# Mutating a nanobody against a Rieske domain-containing protein

Target, a Rieske domain-containing protein from the FCB group: MFCYAPCRHSDGVGMGRWIRVAKAYDIPAGEQATVDAEGTPIAIFNIDGVYHAISDICIHLGASLGEGWLDDHLIICPWHGWRFDVRTGASDFSDQVCIKRYEVAVKETELYVHL

Starting nanobody, numbered sequentially along its chain: QVQLVESGGGPVEAGGSLRLSCAASGRDLDTYSFAWFRQAPGKEREFLSVLSWSDGSTSIADSVKGRFTMSRDPAKITVYLQMNGLKPEDTAVYYCAARPEYSGSSGVRFRGSADWGQGTQVTVSS

Computed backbone of the complex, before any changes:
Amino acid sequence: MFCYAPCRHSDGVGMGRWIRVAKAYDIPAGEQATVDAEGTPIAIFNIDGVYHAISDICIHLGASLGEGWLDDHLIICPWHGWRFDVRTGASDFSDQVCIKRYEVAVKETELYVHL
Amino acid sequence: QVQLVESGGGPVEAGGSLRLSCAASGRDLDTYSFAWFRQAPGKEREFLSVLSWSDGSTSIADSVKGRFTMSRDPAKITVYLQMNGLKPEDTAVYYCAARPEYSGSSGVRFRGSADWGQGTQVTVSS
Repeated sequence: MFCYAPCRHSDGVGMGRWIRVAKAYDIPAGEQATVDAEGTPIAIFNIDGVYHAISDICIHLGASLGEGWLDDHLIICPWHGWRFDVRTGASDFSDQVCIKRYEVAVKETELYVHL
Repeated sequence: QVQLVESGGGPVEAGGSLRLSCAASGRDLDTYSFAWFRQAPGKEREFLSVLSWSDGSTSIADSVKGRFTMSRDPAKITVYLQMNGLKPEDTAVYYCAARPEYSGSSGVRFRGSADWGQGTQVTVSS
């Protein structure tokens, strides 16, 4: 069983758009949430005032990464403890496996994710 | 934010049992979840179990299901990890963690920063 893990994504430029997903103040520094971007579940983490976004769907069995436990910059999957760097999407067990990362922007009080 | 102190670790023979304690201090914990993790030498932290403080419900990782049980004592503001049938592979530092969890508007769920204890060593000899 596996999750989707697009470490290299070649097609986001022409098809992407910014989706408003939350109020910035609802995820202050040190906090995290699972949000929905038009049907795409995304985990957002605020680390020292910088927002990071990755697919909420873990490679292993589809567990929610936004329900995981953050240890510094590594999100620990709640089911089997697989770990991913939220800044890069990279797994700690393979250089070739990662969780898809999304760009995040703050405009005024709103968080946006670029699909 | 809570402070967490683990205790109850130590040496134990294979097949034996230990009960770890994690005493919490801090404000109202009704929104908190507590978790146990462990970290063996040279490995990353491994999730073991989680407990929701408000109703005491728990979930246990498959790797230790049937051997480990998480519970709480609300009067002592303490969570426990009962470990039975211990194996040398269970040798690790065991950590308690706690974080608040909230429901926001429109179904968005938020989770605050986790607080971590400093750990308690469990060493299982053969």

All structures and binding outcomes here come from a structure prediction model and have not been measured.

## A114->E

Q: Binder A114, in CDR3, rests against target W69. Evaluate A114->E: is the predicted binder better, worse, or equivalent?

A: Worse, so the starting design remains the running best. The candidate has no reliable placement on the target, which leaves its contacts unknown. A larger, charged side chain may fit poorly beside the tryptophan ring.

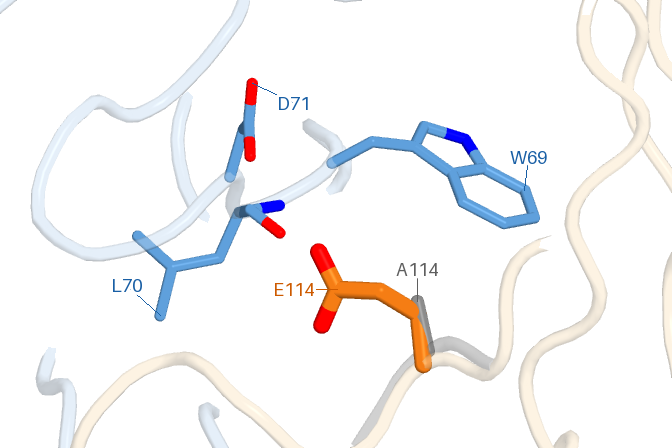
A114->E laid onto the earlier design's pose, with the old side chain gray, the new one orange, and target W69, L70 and D71 blue. The close-ups each come from a single predicted structure, whose polar contacts are dashed; the text goes by what most predictions agree on, which may be fewer bonds.

## F110->A

Q: In CDR3, binder F110 lies against target D26, I27 and A33. If I introduce F110->A, does predicted binding go down?

A: No, it holds about steady, and the running best is unchanged. A110 touches target E31, while binder V108 reaches target D26 and binder W116 reaches target I76. These gains may offset losing the ring, along with the links from binder R45 to target R83 and from binder R111 to target G66.

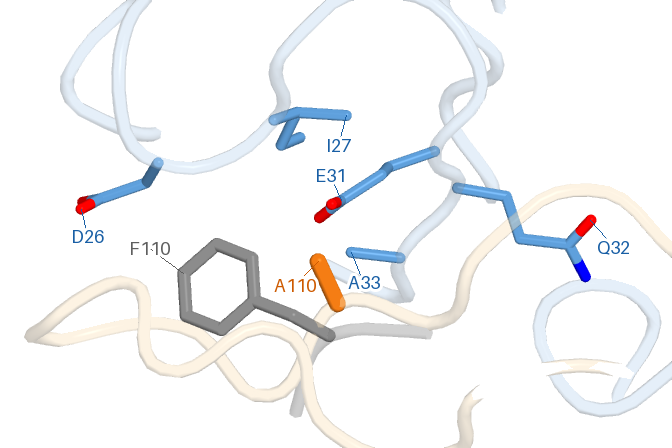
F110->A beside target D26, I27, E31, Q32 and A33.

## E101->S + A114->E

Q: In the binder's CDR3, E101 has no consistent target contact and A114 touches target W69. I need a binder at least as good as the running best. Does E101->S + A114->E clear that bar?

A: No, it is predicted to fall short, and neither mutation is kept. Again no dependable complex emerges. A114->E does harm alone and is the likely cause, with no evident rescue from removing the charge at 101.

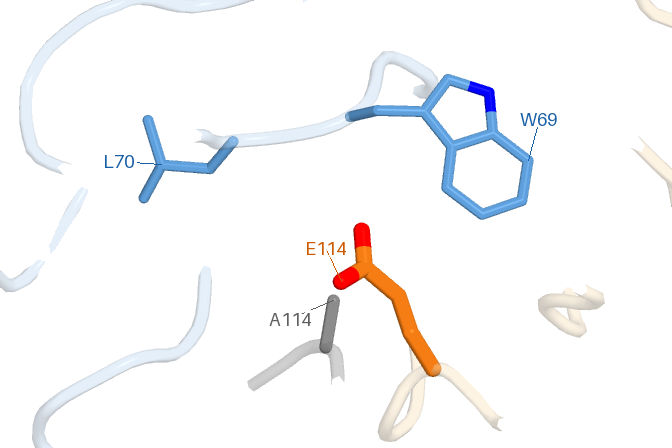
A114->E in the double mutant, near target W69 and L70.

## A97->M + F110->W

Q: Binder A97 meets target W69, and binder F110 meets target D26, I27 and A33. How would the CDR3 pair A97->M + F110->W change the interaction?

A: It is predicted to weaken it greatly, so the pair is set aside. The binder cannot be placed with confidence. Both side chains grow, making crowding plausible, but neither can be singled out.

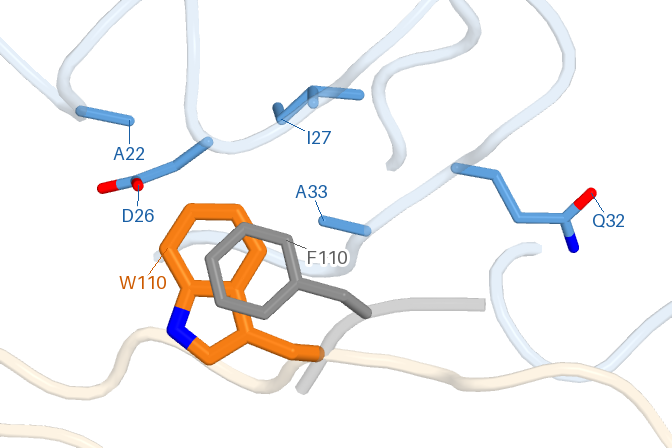
F110->W near target A22, D26, I27, Q32 and A33.

## S113->K

Q: Binder S113, in CDR3, hydrogen-bonds to the backbone of target G30. Evaluate S113->K: better binder, worse, or equivalent?

A: A far better binder in the prediction, and the new running best. K113 lies against G30 without that hydrogen bond. Binder R109 gains contact with target T34, while binder R111 lets go of target G66. Lysine's positive charge may suit this acidic surface, which includes target E31, although no salt bridge appears and the contacts do not explain so large a gain.

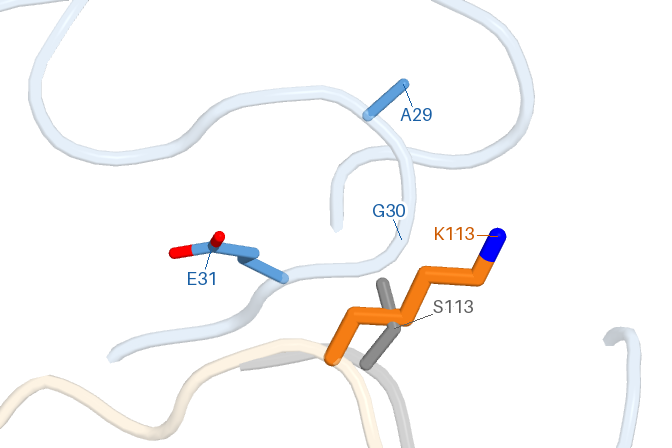
S113->K beside target A29, G30 and E31.

## R111->F

Q: In CDR3, binder R111 pairs backbones with target Q32, touches Q32 and E67, and forms a salt bridge with the latter. If I introduce R111->F, does binding go down?

A: No, predicted binding goes up, and F111 joins K113 in the running best. The backbone bond survives, and the ring contacts target Q32, T34, G66 and E67, while binder R109 stops packing against T34. Broader packing by a flat ring appears to outweigh the salt bridge, which is often worth little when exposed to water.

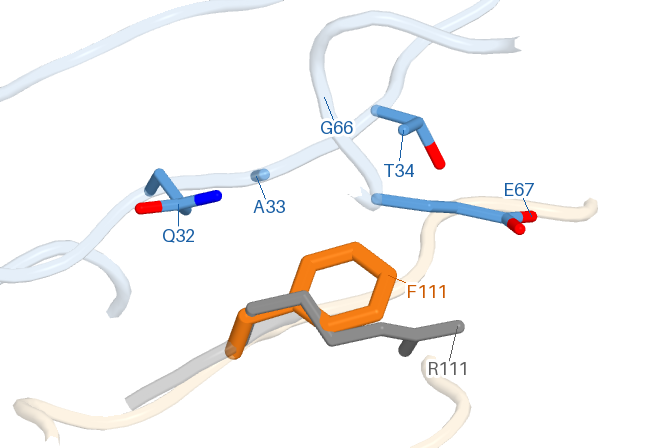
R111->F among target Q32, A33, T34, G66 and E67.

## A98->P

Q: Binder A98, in CDR3, only grazes target W69. I need to at least match the running best. Does A98->P manage that?

A: No, its predicted binding falls short, so alanine stays. P98 makes no lasting target contact. Proline restricts the backbone and removes an amide hydrogen, which could disturb the base of CDR3 between binder A97 and R99, both of which touch W69.

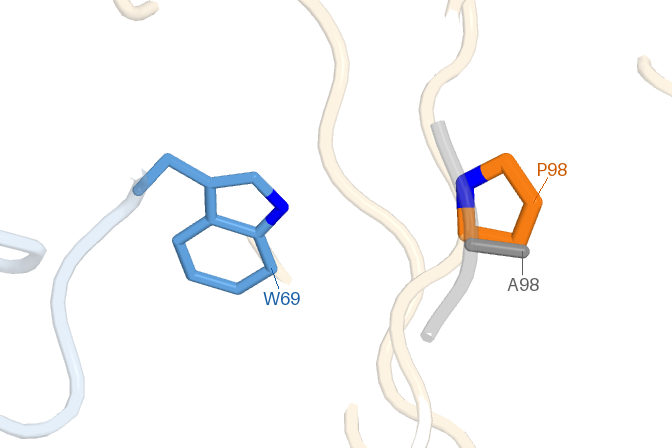
A98->P near target W69.

## G112->P

Q: Binder G112, in CDR3, brushes target E31. How would G112->P change the interaction?

A: It is expected to weaken it, so glycine stays. P112 still just skims E31. Binder F47 gains target G81 and binder R109 gains target E67, but binder E44 loses target R83. The loop may need glycine's flexibility, with proline shifting how the whole nanobody sits.

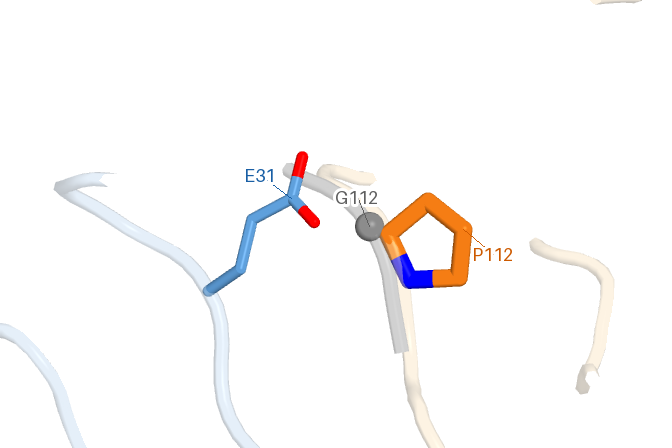
G112->P beside target E31.

## A35->I

Q: Binder A35, in CDR1, sits against target W69. Evaluate A35->I: better, worse, or equivalent?

A: Worse by prediction, and it is not carried forward. I35 still touches W69, and binder F111 adds target A33, so the contacts offer no clear explanation. A branched side chain may be too bulky for the space around the tryptophan.

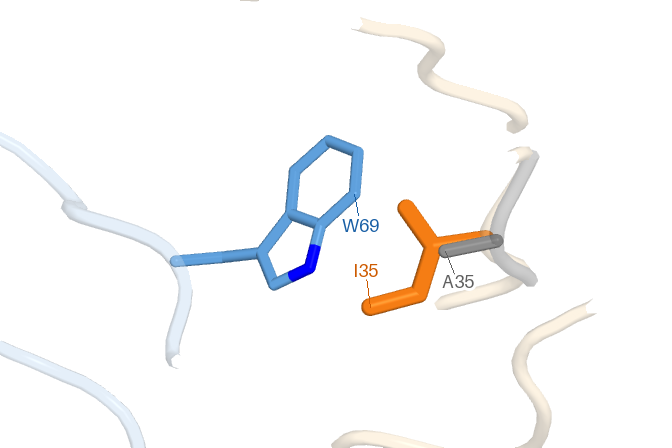
A35->I next to target W69.

## R109->Q

Q: In CDR3, binder R109 shares a backbone-to-backbone hydrogen bond with target T34. If I introduce R109->Q, does binding drop?

A: No, modelled binding holds roughly steady, and the running best keeps arginine. Q109 makes the same bond. Because that bond uses main-chain atoms, the side chain's charge probably matters little here.

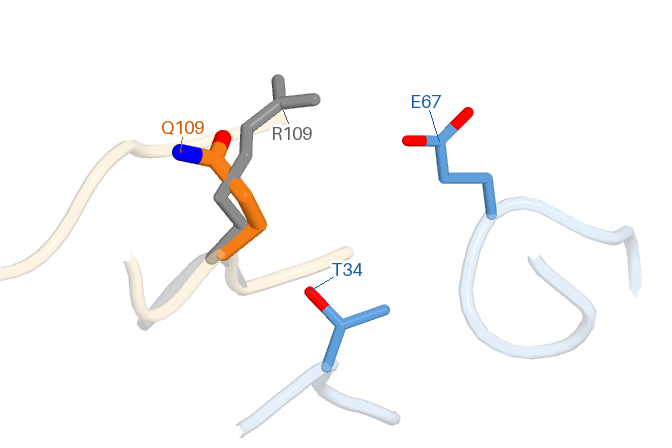
R109->Q near target T34 and E67.

## F34->I

Q: Binder F34, in CDR1, has only marginal contact with target W69. I want a candidate no weaker than the running best. Does F34->I qualify?

A: Yes, it is predicted to be about equal, though it does not replace the running best. I34 has no persistent target contact. This position probably faces the nanobody's core, where another hydrophobic residue can serve.

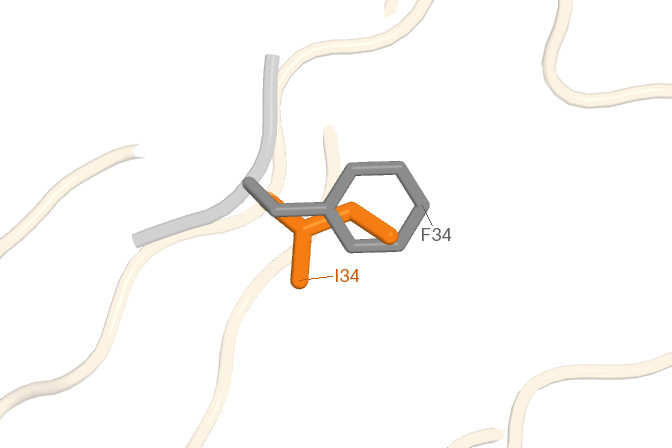
F34->I, with no target residue close enough to be drawn.

## R99->I

Q: Binder R99, in CDR3, hydrogen-bonds to the backbones of target E67 and G68 and leans on target W69. How would R99->I change the interaction?

A: The prediction is a severe weakening, so arginine stays. No trustworthy binding pose remains. Isoleucine has neither arginine's reach nor its side-chain hydrogen-bond donors, which suggests that those bonds anchor the loop.

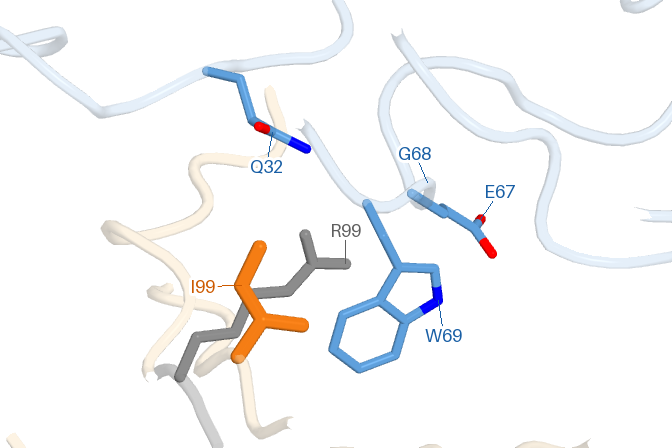
R99->I near target Q32, E67, G68 and W69.

## F110->L

Q: Binder F110 still contacts target D26, I27 and A33. Evaluate F110->L: better, worse, or equivalent?

A: A worse predicted binder, so phenylalanine stays. L110 retains only D26. Lost packing cannot be the whole story, since the smaller alanine is tolerated in the starting design. That candidate gains contacts elsewhere and this one does not, which may account for the difference, as may the changed neighbours at 111 and 113.

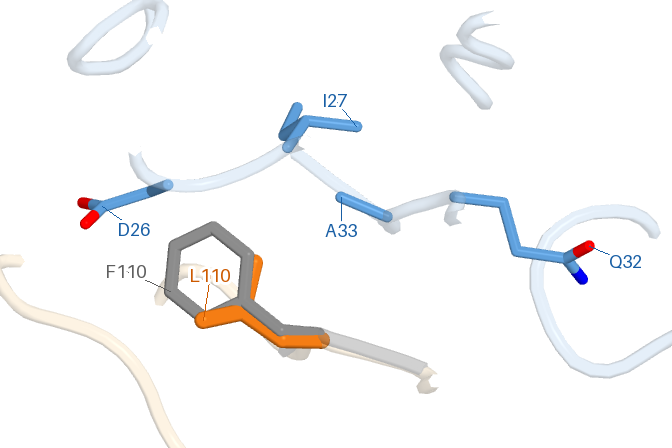
F110->L beside target D26, I27, Q32 and A33.

## S33->L

Q: Binder S33, in CDR1, hardly reaches target W69. If I introduce S33->L, does binding go down?

A: Yes, predicted binding drops sharply, and serine is retained. L33 does press against W69, so closer contact is no guarantee of improvement. As with isoleucine at 35, extra bulk may keep the tryptophan from settling among its other partners.

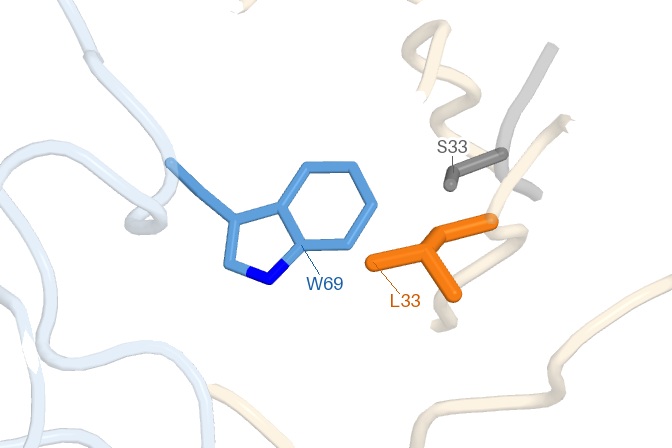
S33->L next to target W69.

## A97->R + V108->Q

Q: In CDR3, binder A97 touches target W69 and binder V108 touches target V35. I need a binder at least as good as the running best. Does A97->R + V108->Q clear that bar?

A: Yes, it is predicted to surpass it, and both mutations are carried forward. R97 keeps W69 and hydrogen-bonds to the backbone of target L70. Q108 keeps V35 and hydrogen-bonds to the backbone of target V21. Binder S33 now rests on W69, and binder R45 forms a salt bridge with target D71. Both longer side chains seem to add polar bonds without sacrificing packing, but their separate contributions are unknown.

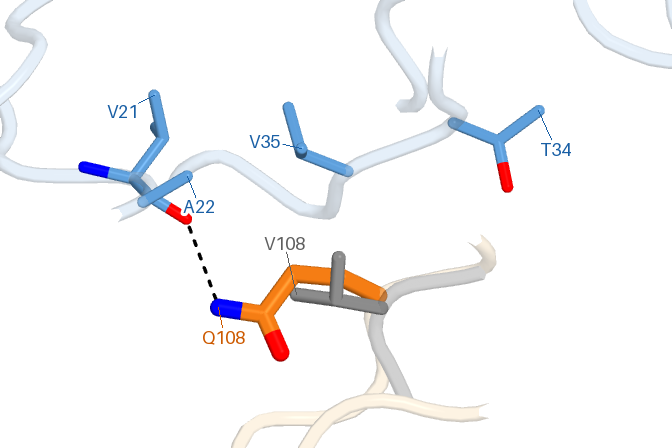
V108->Q among target V21, A22, T34 and V35.

## F111->Y

Q: Binder F111 pairs backbones with target Q32 and now lies against target Q32, A33, G66 and E67. How would F111->Y change the interaction?

A: By the prediction, it likely would not change it, and phenylalanine stays. Y111 makes the same contacts. The shared ring appears to do the work, with the hydroxyl adding little.

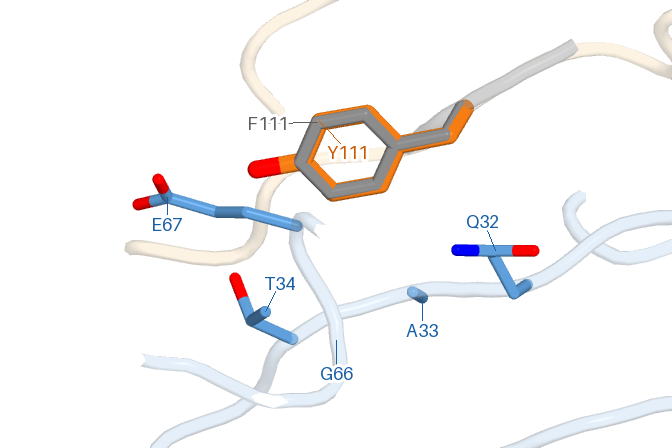
F111->Y among target Q32, A33, T34, G66 and E67.

## R97->Y

Q: Binder R97 lies against target W69 and bonds to the backbone of target L70. Evaluate R97->Y: better, worse, or equivalent?

A: Far worse in predicted binding, so arginine stays. Y97 touches W69 but loses the L70 bond. Binder S33 and A35 come away from W69 as binder F47 meets it, and binder F37 loses target I76. A rigid ring probably rearranges this pocket. Size alone is an unlikely cause, since arginine fits, and notably the methionine tried earlier also lacks arginine's polar tip.

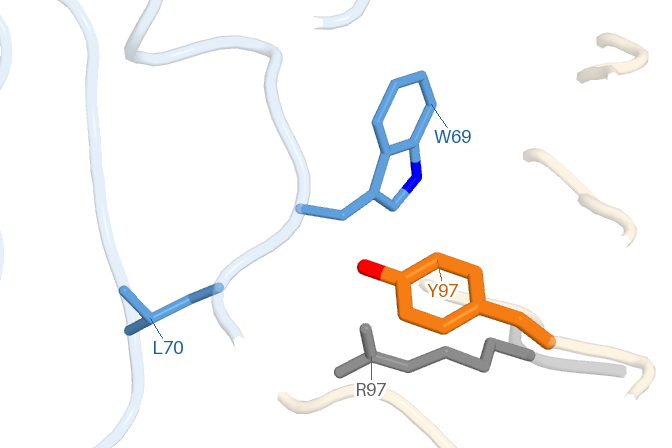
R97->Y beside target W69 and L70.

## The final design

The overall best carries A97->R + V108->Q + R111->F + S113->K. It is predicted to bind far better than the starting nanobody, and its interface is modelled with confidence.

Final sequence: QVQLVESGGGPVEAGGSLRLSCAASGRDLDTYSFAWFRQAPGKEREFLSVLSWSDGSTSIADSVKGRFTMSRDPAKITVYLQMNGLKPEDTAVYYCRARPEYSGSSGQRFFGKADWGQGTQVTVSS

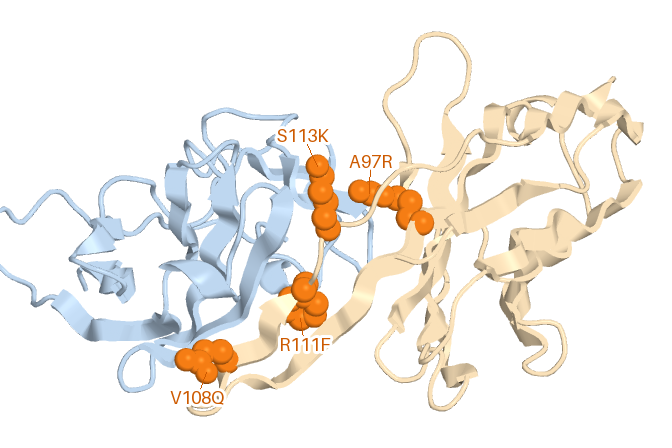
The whole final complex, with the target pale blue, the binder pale orange, and side chains that differ from the start as orange spheres.

## What this target wants from a binder

The predictions favor a close fit around target W69, supplied by binder S33, A35, F37, V50, R97, R99 and A114. They favor small residues at 33, 35 and 114, and long hydrogen-bond donors at 97 and 99, where arginine both touches the ring and reaches the target backbone.

Further along CDR3, they favor an aromatic ring at 111, lysine at 113 and, tested only together with R97, glutamine at 108. Binder positions 109 and 111 pair backbones with target T34 and Q32, and 109 accepts arginine or glutamine. Binder F110 covers the patch around target I27, although alanine is tolerated there in the starting design. Untested framework residues complete the interface, including binder R45 against target D71 and R83.

The predictions argue against bulky aliphatic residues at binder positions 33 and 35, tyrosine at 97, isoleucine at 99, leucine at 110, glutamate at 114, proline at 98 or 112, and the pairing of M97 with W110.